The target is citrate lyase acyl carrier protein 2 from Enterobacteriaceae, with this sequence: MKIIKDALAGTLESSDVMIRIGPSSEPGIRLELESLVKQQFGAAIEQVVRETLAKLGVERALVSVDDKGALECILRARVQAAALRAAEQTEIQWSAL

The starting design is a 68-residue minibinder: RKLNFSKEELKELKEIFKKNAKGLFDAKNEKRLIARVALFFTMYGIEEFKDKKQIKKLKKLLEKLAKQ

Modelled complex:
């Protein structure tokens, strides 16, 4: 899956997460994380984001995560939605959740 | 808080659900089902939900659409 444009998914409301995904000229996923629980759960949040993108076959992206305490299931949903939007794809990959 | 859909939005959602939501309710794990419901509605521009009550309401709507 190739990231070809900037896209967003989610909100900045309490208990949600905003995911921004955009194209990168460099190999790999460059991830910037802001989170209310970064010290305690930042590594787990990053693992979910990287795992989801790997399952989608995203090899290059700039990713920004602004977490306001989202459930893991919401985080997974917002990451795939942002990636699909950024790749201009509409078919959901249920196995990548 | 209620999620409000217009008649046109519900008609459009029904058609999209029928075409694209194969296996949505095949999830055996509640966490996986919640994620699938959240992803489905996020992809169709409905992102004003983040708690279990709102997701259960959306799940009930999808179950109703699946029976039609």

The site centres on a helical stretch of the target, where Cys73, Ile74, Ala77, Ala81 and Leu84 form a nonpolar surface that continues onto Ile92, Trp94 and Leu97. The target's Arg78, Arg85, Glu13, Ser15 and Asp16 offer polar partners. The binder meets this site mainly through its second helix and the loop that follows.

All structures here are models, and every effect on binding is predicted from them rather than measured. Changes are always in the binder, and each mutant is made from and compared with the working design, the best one so far.

## Mutant 1: p.Leu39Ile + p.Met43Leu

Both changes fall in helix 2. Leu39 lies against target Ala77, Gln80, Ala81, Ile92 and Leu97, and Met43 against target Ala81, Leu84 and Ile92. Predicted binding is reduced, and the starting design stays. The mutant cannot be placed reliably on the target. Since both replacements remain nonpolar, shape probably matters at one or both positions.

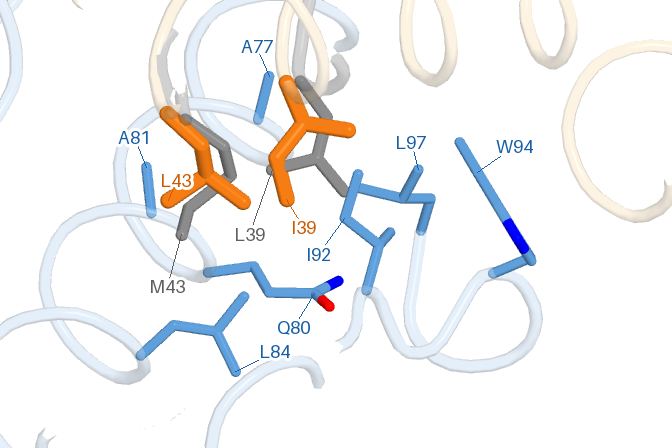
The p.Leu39Ile + p.Met43Leu changes, with old side chains gray, new ones orange, and target residues including Ala77, Ala81, Leu84 and Ile92 blue. These views use one predicted model apiece and draw its polar contacts as dashes; the text goes by what most predictions agree on, which may be fewer bonds.

## Mutant 2: p.Thr42Glu + p.Glu47Pro

Thr42, in helix 2, hydrogen-bonds to target Arg78 and Arg85 and touches Ala81. The binder's loop residue Glu47 forms a salt bridge with target Arg85 and hydrogen bonds with Gly10 and Arg78. The pair is predicted to destabilize the complex. No dependable arrangement emerges. Proline cannot keep the salt bridge, and glutamate may fit poorly in threonine's space, but their effects cannot be separated.

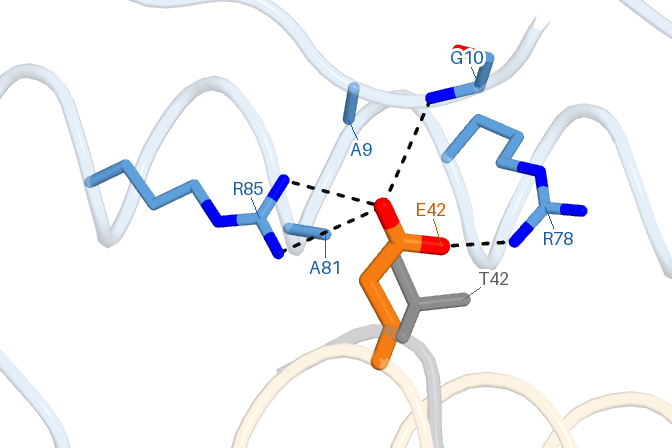
The p.Thr42Glu change beside target Gly10, Arg78, Ala81 and Arg85.

## Mutant 3: p.Phe49Asn + p.Lys50Tyr

In the same binder loop, the Phe49 backbone hydrogen-bonds to target Arg78, while Lys50 forms a salt bridge with target Glu13 and rests against Ser15 and Asp16. Computed binding goes down. The new contacts are uncertain; losing the ring at 49 or adding one at 50 could unsettle the loop.

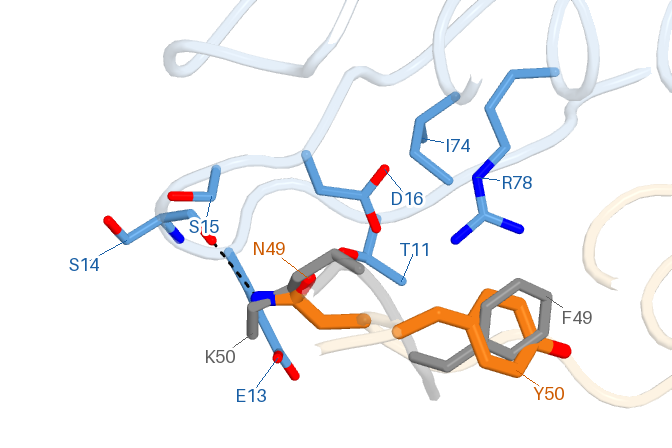
The p.Phe49Asn + p.Lys50Tyr changes with target Glu13, Ser15, Asp16 and Arg78.

## Mutant 4: p.Leu39Val

Leu39 now changes alone, at its place between target Ala77, Gln80, Ala81, Ile92 and Leu97. Valine is predicted to diminish binding. The model offers no trustworthy placement, but valine is shorter and branches next to the backbone, so it plausibly fills the space less well and suits a helix less.

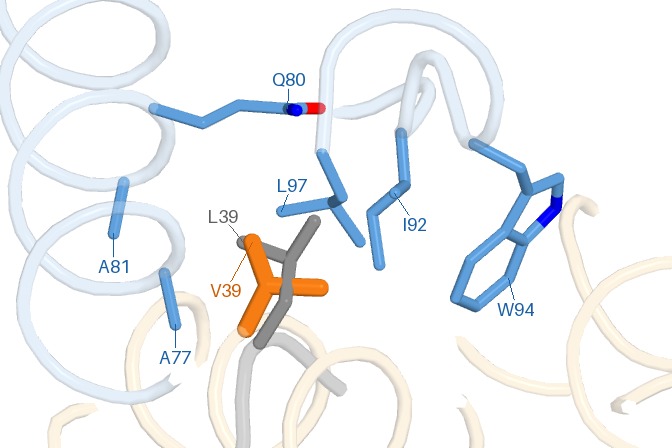
The p.Leu39Val change among target Ala77, Gln80, Ala81, Ile92 and Leu97.

## Mutant 5: p.Ala35Ser + p.Leu39Glu

Ala35 touches target Cys73, one helical turn from the binder's Leu39 and its largely nonpolar surroundings. Predicted binding is greatly reduced, and the bound geometry is unresolved. Burying a charge at 39 is a likely cost, although the serine may contribute.

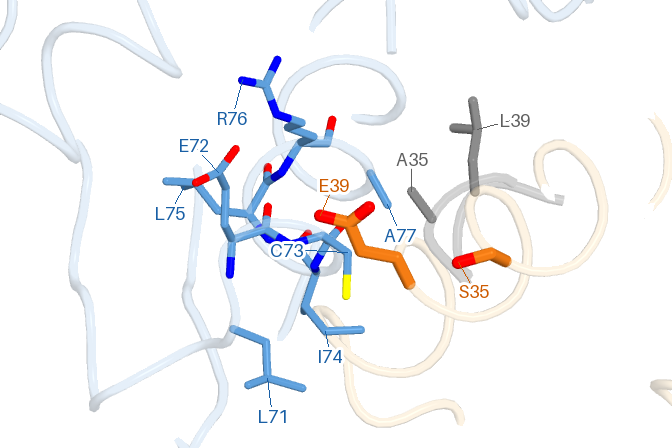
The p.Ala35Ser + p.Leu39Glu mutant laid onto the working design's pose, with target Leu71 through Ala77.

## Mutant 6: p.Ala38Leu + p.Leu39Gln

In helix 2, Ala38 only grazes target Ile74 and Ala77, whereas its neighbour Leu39 is closely engaged. The changes are predicted to destabilize the complex strongly. Without a reliable structure, two explanations remain open: glutamine's amide may lack partners on this nonpolar surface, or leucine may crowd position 38.

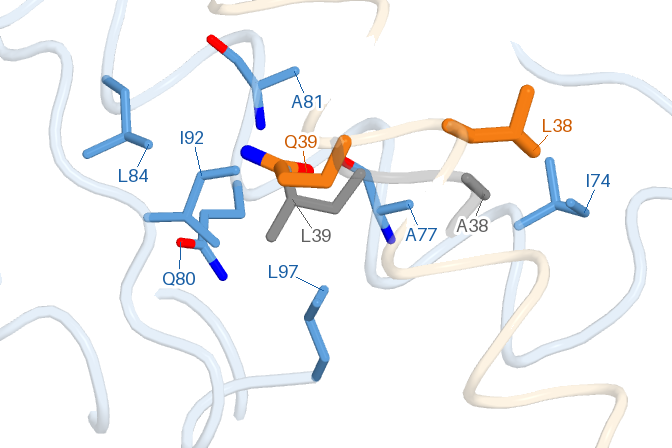
The p.Ala38Leu + p.Leu39Gln changes near target Ile74, Ala77, Ala81 and Ile92.

## Mutant 7: p.Asn20Tyr

Asn20 sits in helix 1, in marginal contact with target Trp94. Predicted binding is improved, and this mutant becomes the working design. Tyrosine's contact with Trp94 is just as faint, so the contacts at this position do not explain the gain.

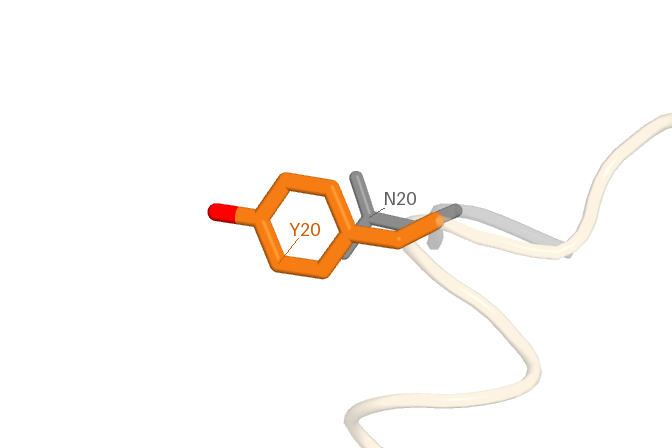
The p.Asn20Tyr change, with no target residue close enough to be drawn.

## Mutant 8: p.Ala35Asn + p.Thr42Glu

Back in helix 2, Ala35 meets target Cys73, and Thr42 engages target Arg78, Ala81 and Arg85. Computed binding goes down sharply, with no clear bound arrangement. Both mutants carrying Glu42 fare poorly, hinting that nearby arginines are not enough to make an acid welcome, though neither isolates that change.

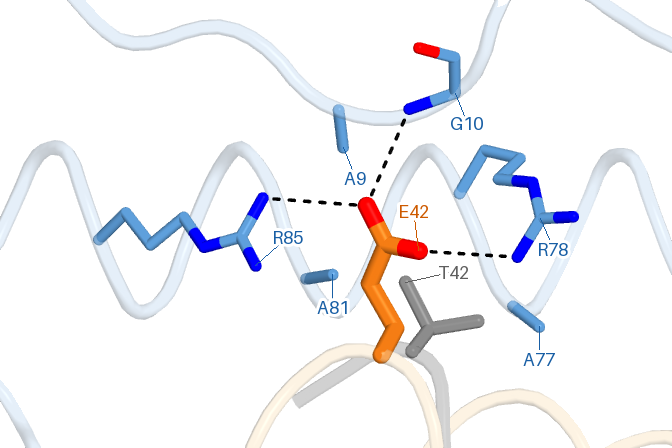
The p.Thr42Glu change with target Ala77, Arg78, Ala81 and Arg85.

## Mutant 9: p.Arg32Asn

Arg32, in helix 2, has no persistent contact with the target. Its replacement is predicted to diminish binding greatly. Asn32 brushes target Leu97, and binder Tyr20 and Ala35 gain contacts with target Trp94 and Leu97, respectively. However, binder Lys22 and Leu39 lose their hold on Trp94, and binder Ile55 leaves target Ile74. Asparagine is a poor helix former and may shift how the binder sits.

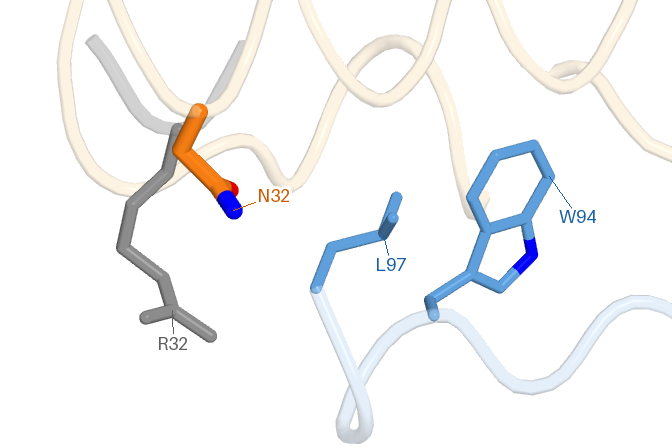
The p.Arg32Asn change near target Trp94 and Leu97.

## Mutant 10: p.Lys22Val + p.Phe49Thr

Both loop residues make backbone hydrogen bonds: Lys22 to target Trp94, and Phe49 to target Arg78, which it also leans against. Predicted binding is much reduced. The new contacts cannot be assigned, but side chains that branch close to the backbone could alter the loop shapes those bonds need.

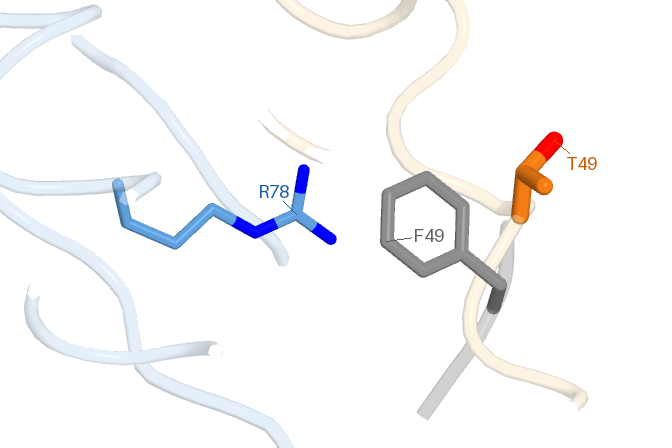
The p.Phe49Thr change beside target Arg78.

## Mutant 11: p.Leu39Phe + p.Lys50Tyr

In the working design, Leu39 reaches target Trp94 as well as its original partners, and Lys50 still pairs with target Glu13. This combination is predicted to destabilize the complex severely. No convincing placement results. Phenylalanine may be too bulky at 39, although Tyr50 could share the blame.

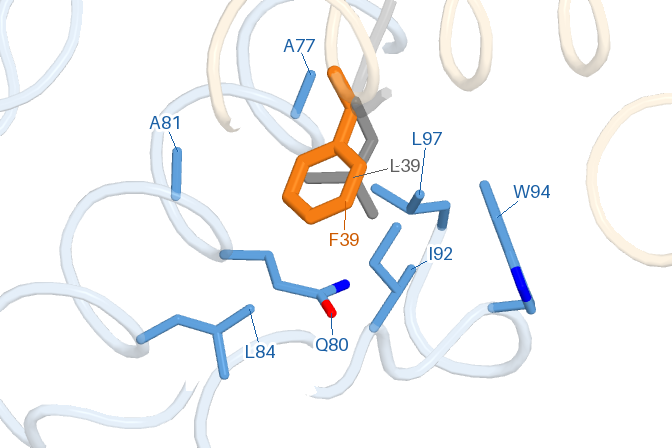
The p.Leu39Phe change among target Ala77, Ala81, Ile92, Trp94 and Leu97.

## Mutant 12: p.Arg36Lys + p.Met43Phe

Along helix 2, Arg36 lies against target Trp94 and Leu97, and Met43 against target Ala81, Leu84 and Ile92. Computed binding goes down steeply, leaving the interface uncertain. Lysine keeps the charge but lacks arginine's flat end, and a rigid ring may not fit where methionine can bend. Either could be responsible.

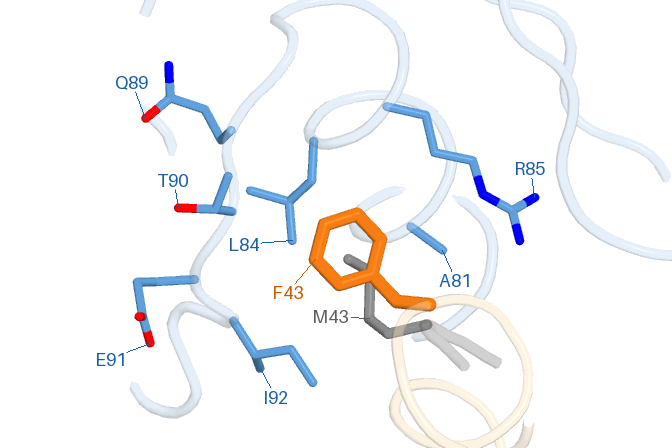
The p.Met43Phe change with target Ala81, Leu84, Thr90 and Ile92.

## Mutant 13: p.Tyr20Phe

This change removes only the hydroxyl of Tyr20, the helix 1 residue lightly touching target Trp94. It is predicted to diminish binding strongly, and the binder's position becomes unclear. An aromatic ring alone seems insufficient. Asparagine and tyrosine both carry a polar group, which may matter, but no modelled hydrogen bond to the target confirms this.

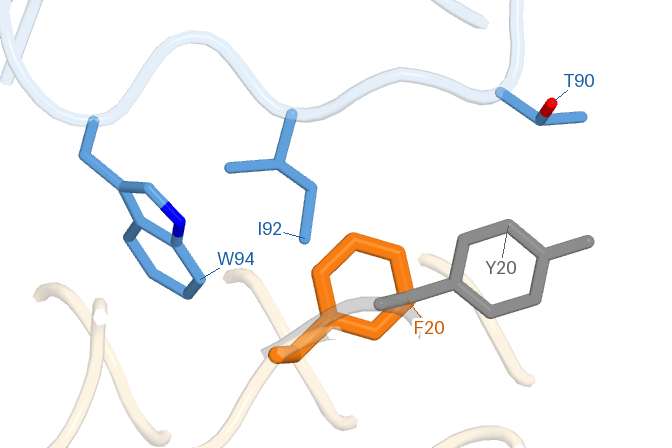
The p.Tyr20Phe change near target Thr90, Ile92 and Trp94.

## Mutant 14: p.Arg36Met + p.Lys52Ala

Arg36 contacts target Trp94 and Leu97, while Lys52, in helix 3, skims target Leu71. Predicted binding is reduced. Met36 keeps arginine's partners, and Ala52 makes no lasting contact. Target Trp94 gains contacts with binder Ile16 and Tyr20 but loses those with Lys22, Leu24 and Leu39, possibly an unfavourable exchange.

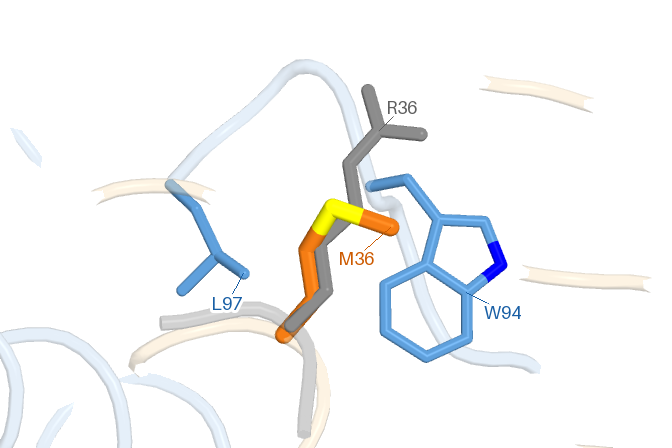
The p.Arg36Met change against target Trp94 and Leu97.

## Mutant 15: p.Lys50Thr + p.Lys52Glu

The loop residue Lys50 forms its salt bridge with target Glu13 and touches Ser15 and Asp16; binder Lys52 just reaches target Leu71. Together the changes are predicted to boost binding, and both join Tyr20 in the working design. Thr50 retains target Ser15 and Asp16, and Glu52 remains at the fringe of target Leu71. The salt bridge appears dispensable here, but no new contact accounts for the improvement.

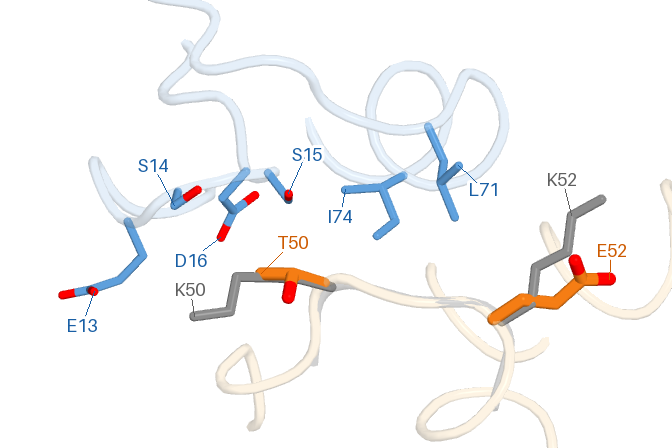
The p.Lys50Thr + p.Lys52Glu changes with target Glu13, Ser15, Asp16 and Leu71.

## Mutant 16: p.Ala21Gly + p.Asp51Thr

These positions lie in separate loops, Ala21 grazing target Trp94 and Asp51 grazing target Leu71 and Ile74. Computed binding goes up greatly, and both changes are carried forward. Gly21 and Thr51 themselves make only faint contacts, with target Trp94 and Leu71 respectively. Elsewhere, binder Met43 and Tyr44 now meet target Thr90, and Tyr44 hydrogen-bonds to its backbone. One or both changes may let helix 2 settle more closely.

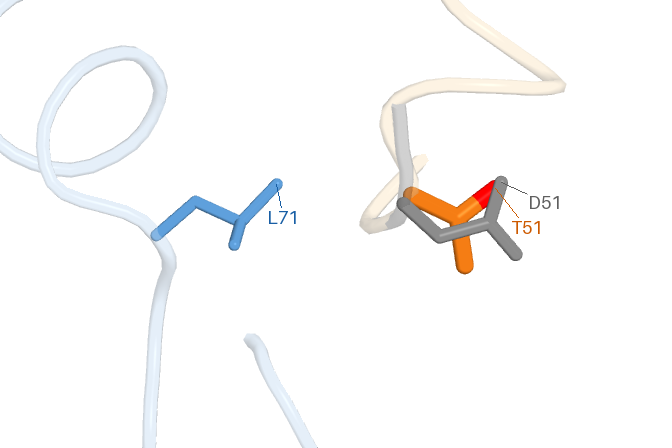
The p.Asp51Thr change near target Leu71.

## Mutant 17: p.Leu24Ile + p.Thr42Ile

The loop residue Leu24 rests on target Trp94. In helix 2, Thr42 touches target Ala81 and hydrogen-bonds to Arg78 and, through its own backbone, Arg85. The mutant is predicted to destabilize the complex markedly and is set aside. Ile24 still meets target Trp94. Ile42 keeps the backbone bond and touches target Ala77 and Arg78, but lacks the hydroxyl to bond with Arg78. Binder Lys22 and Leu39 also lose target Trp94, and binder Met43 loses target Thr90. The missing hydroxyl is a plausible cause, though Ile24 may contribute.

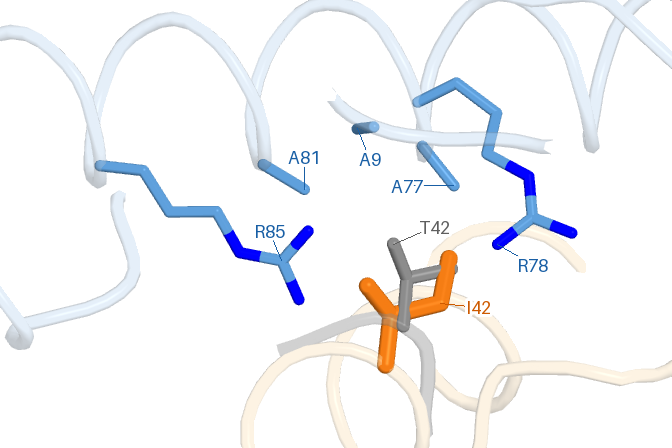
The p.Thr42Ile change beside target Ala77, Arg78, Ala81 and Arg85.

## What this target wants

The best design is mutant 16, which carries p.Asn20Tyr + p.Ala21Gly + p.Lys50Thr + p.Asp51Thr + p.Lys52Glu. Its predicted binding is greatly improved over the start, and its interface is modelled with confidence.

Its sequence is: RKLNFSKEELKELKEIFKKYGKGLFDAKNEKRLIARVALFFTMYGIEEFTTEKQIKKLKKLLEKLAKQ

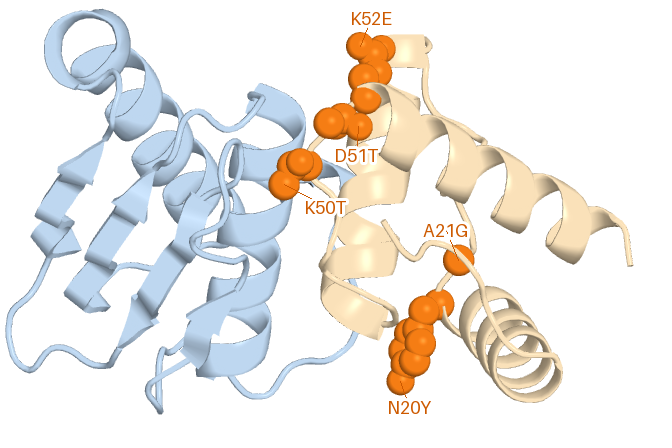
The whole final complex, with the target pale blue, the binder pale orange, and side chains that differ from the start as orange spheres.

The predictions favor keeping the nonpolar face of helix 2. Binder Leu39 covers the surface around target Ala77, Ala81 and Ile92, and flexible Met43 extends this to target Leu84 and Thr90. Binder Ile34 and small Ala35 meet target Cys73, while binder Leu24, Arg36 and the Lys22 backbone hold target Trp94.

They also favor polar partners for target Arg78 and Arg85, supplied by the binder's hydroxyl-bearing Thr42, acidic Glu47 and Phe49 backbone. The gains come from the binder's periphery: tyrosine at 20, which finally lies against target Thr90 and Glu91, then Thr50 with Glu52, and Gly21 with Thr51, each supported only as a pair. In this setting, binder Tyr44 hydrogen-bonds to the target backbone at Thr90 and Ile92.

The predictions disfavor valine at binder position 39, asparagine at 32 and phenylalanine at 20, each tested alone. Paired changes also caution against polar, charged or aromatic side chains at 39, and against replacing Ala35, Arg36, Thr42, Met43, Glu47 or Phe49. Overall, they favor preserving the shapes and hydrogen bonds at the centre of the interface while adjusting the residues around its edge.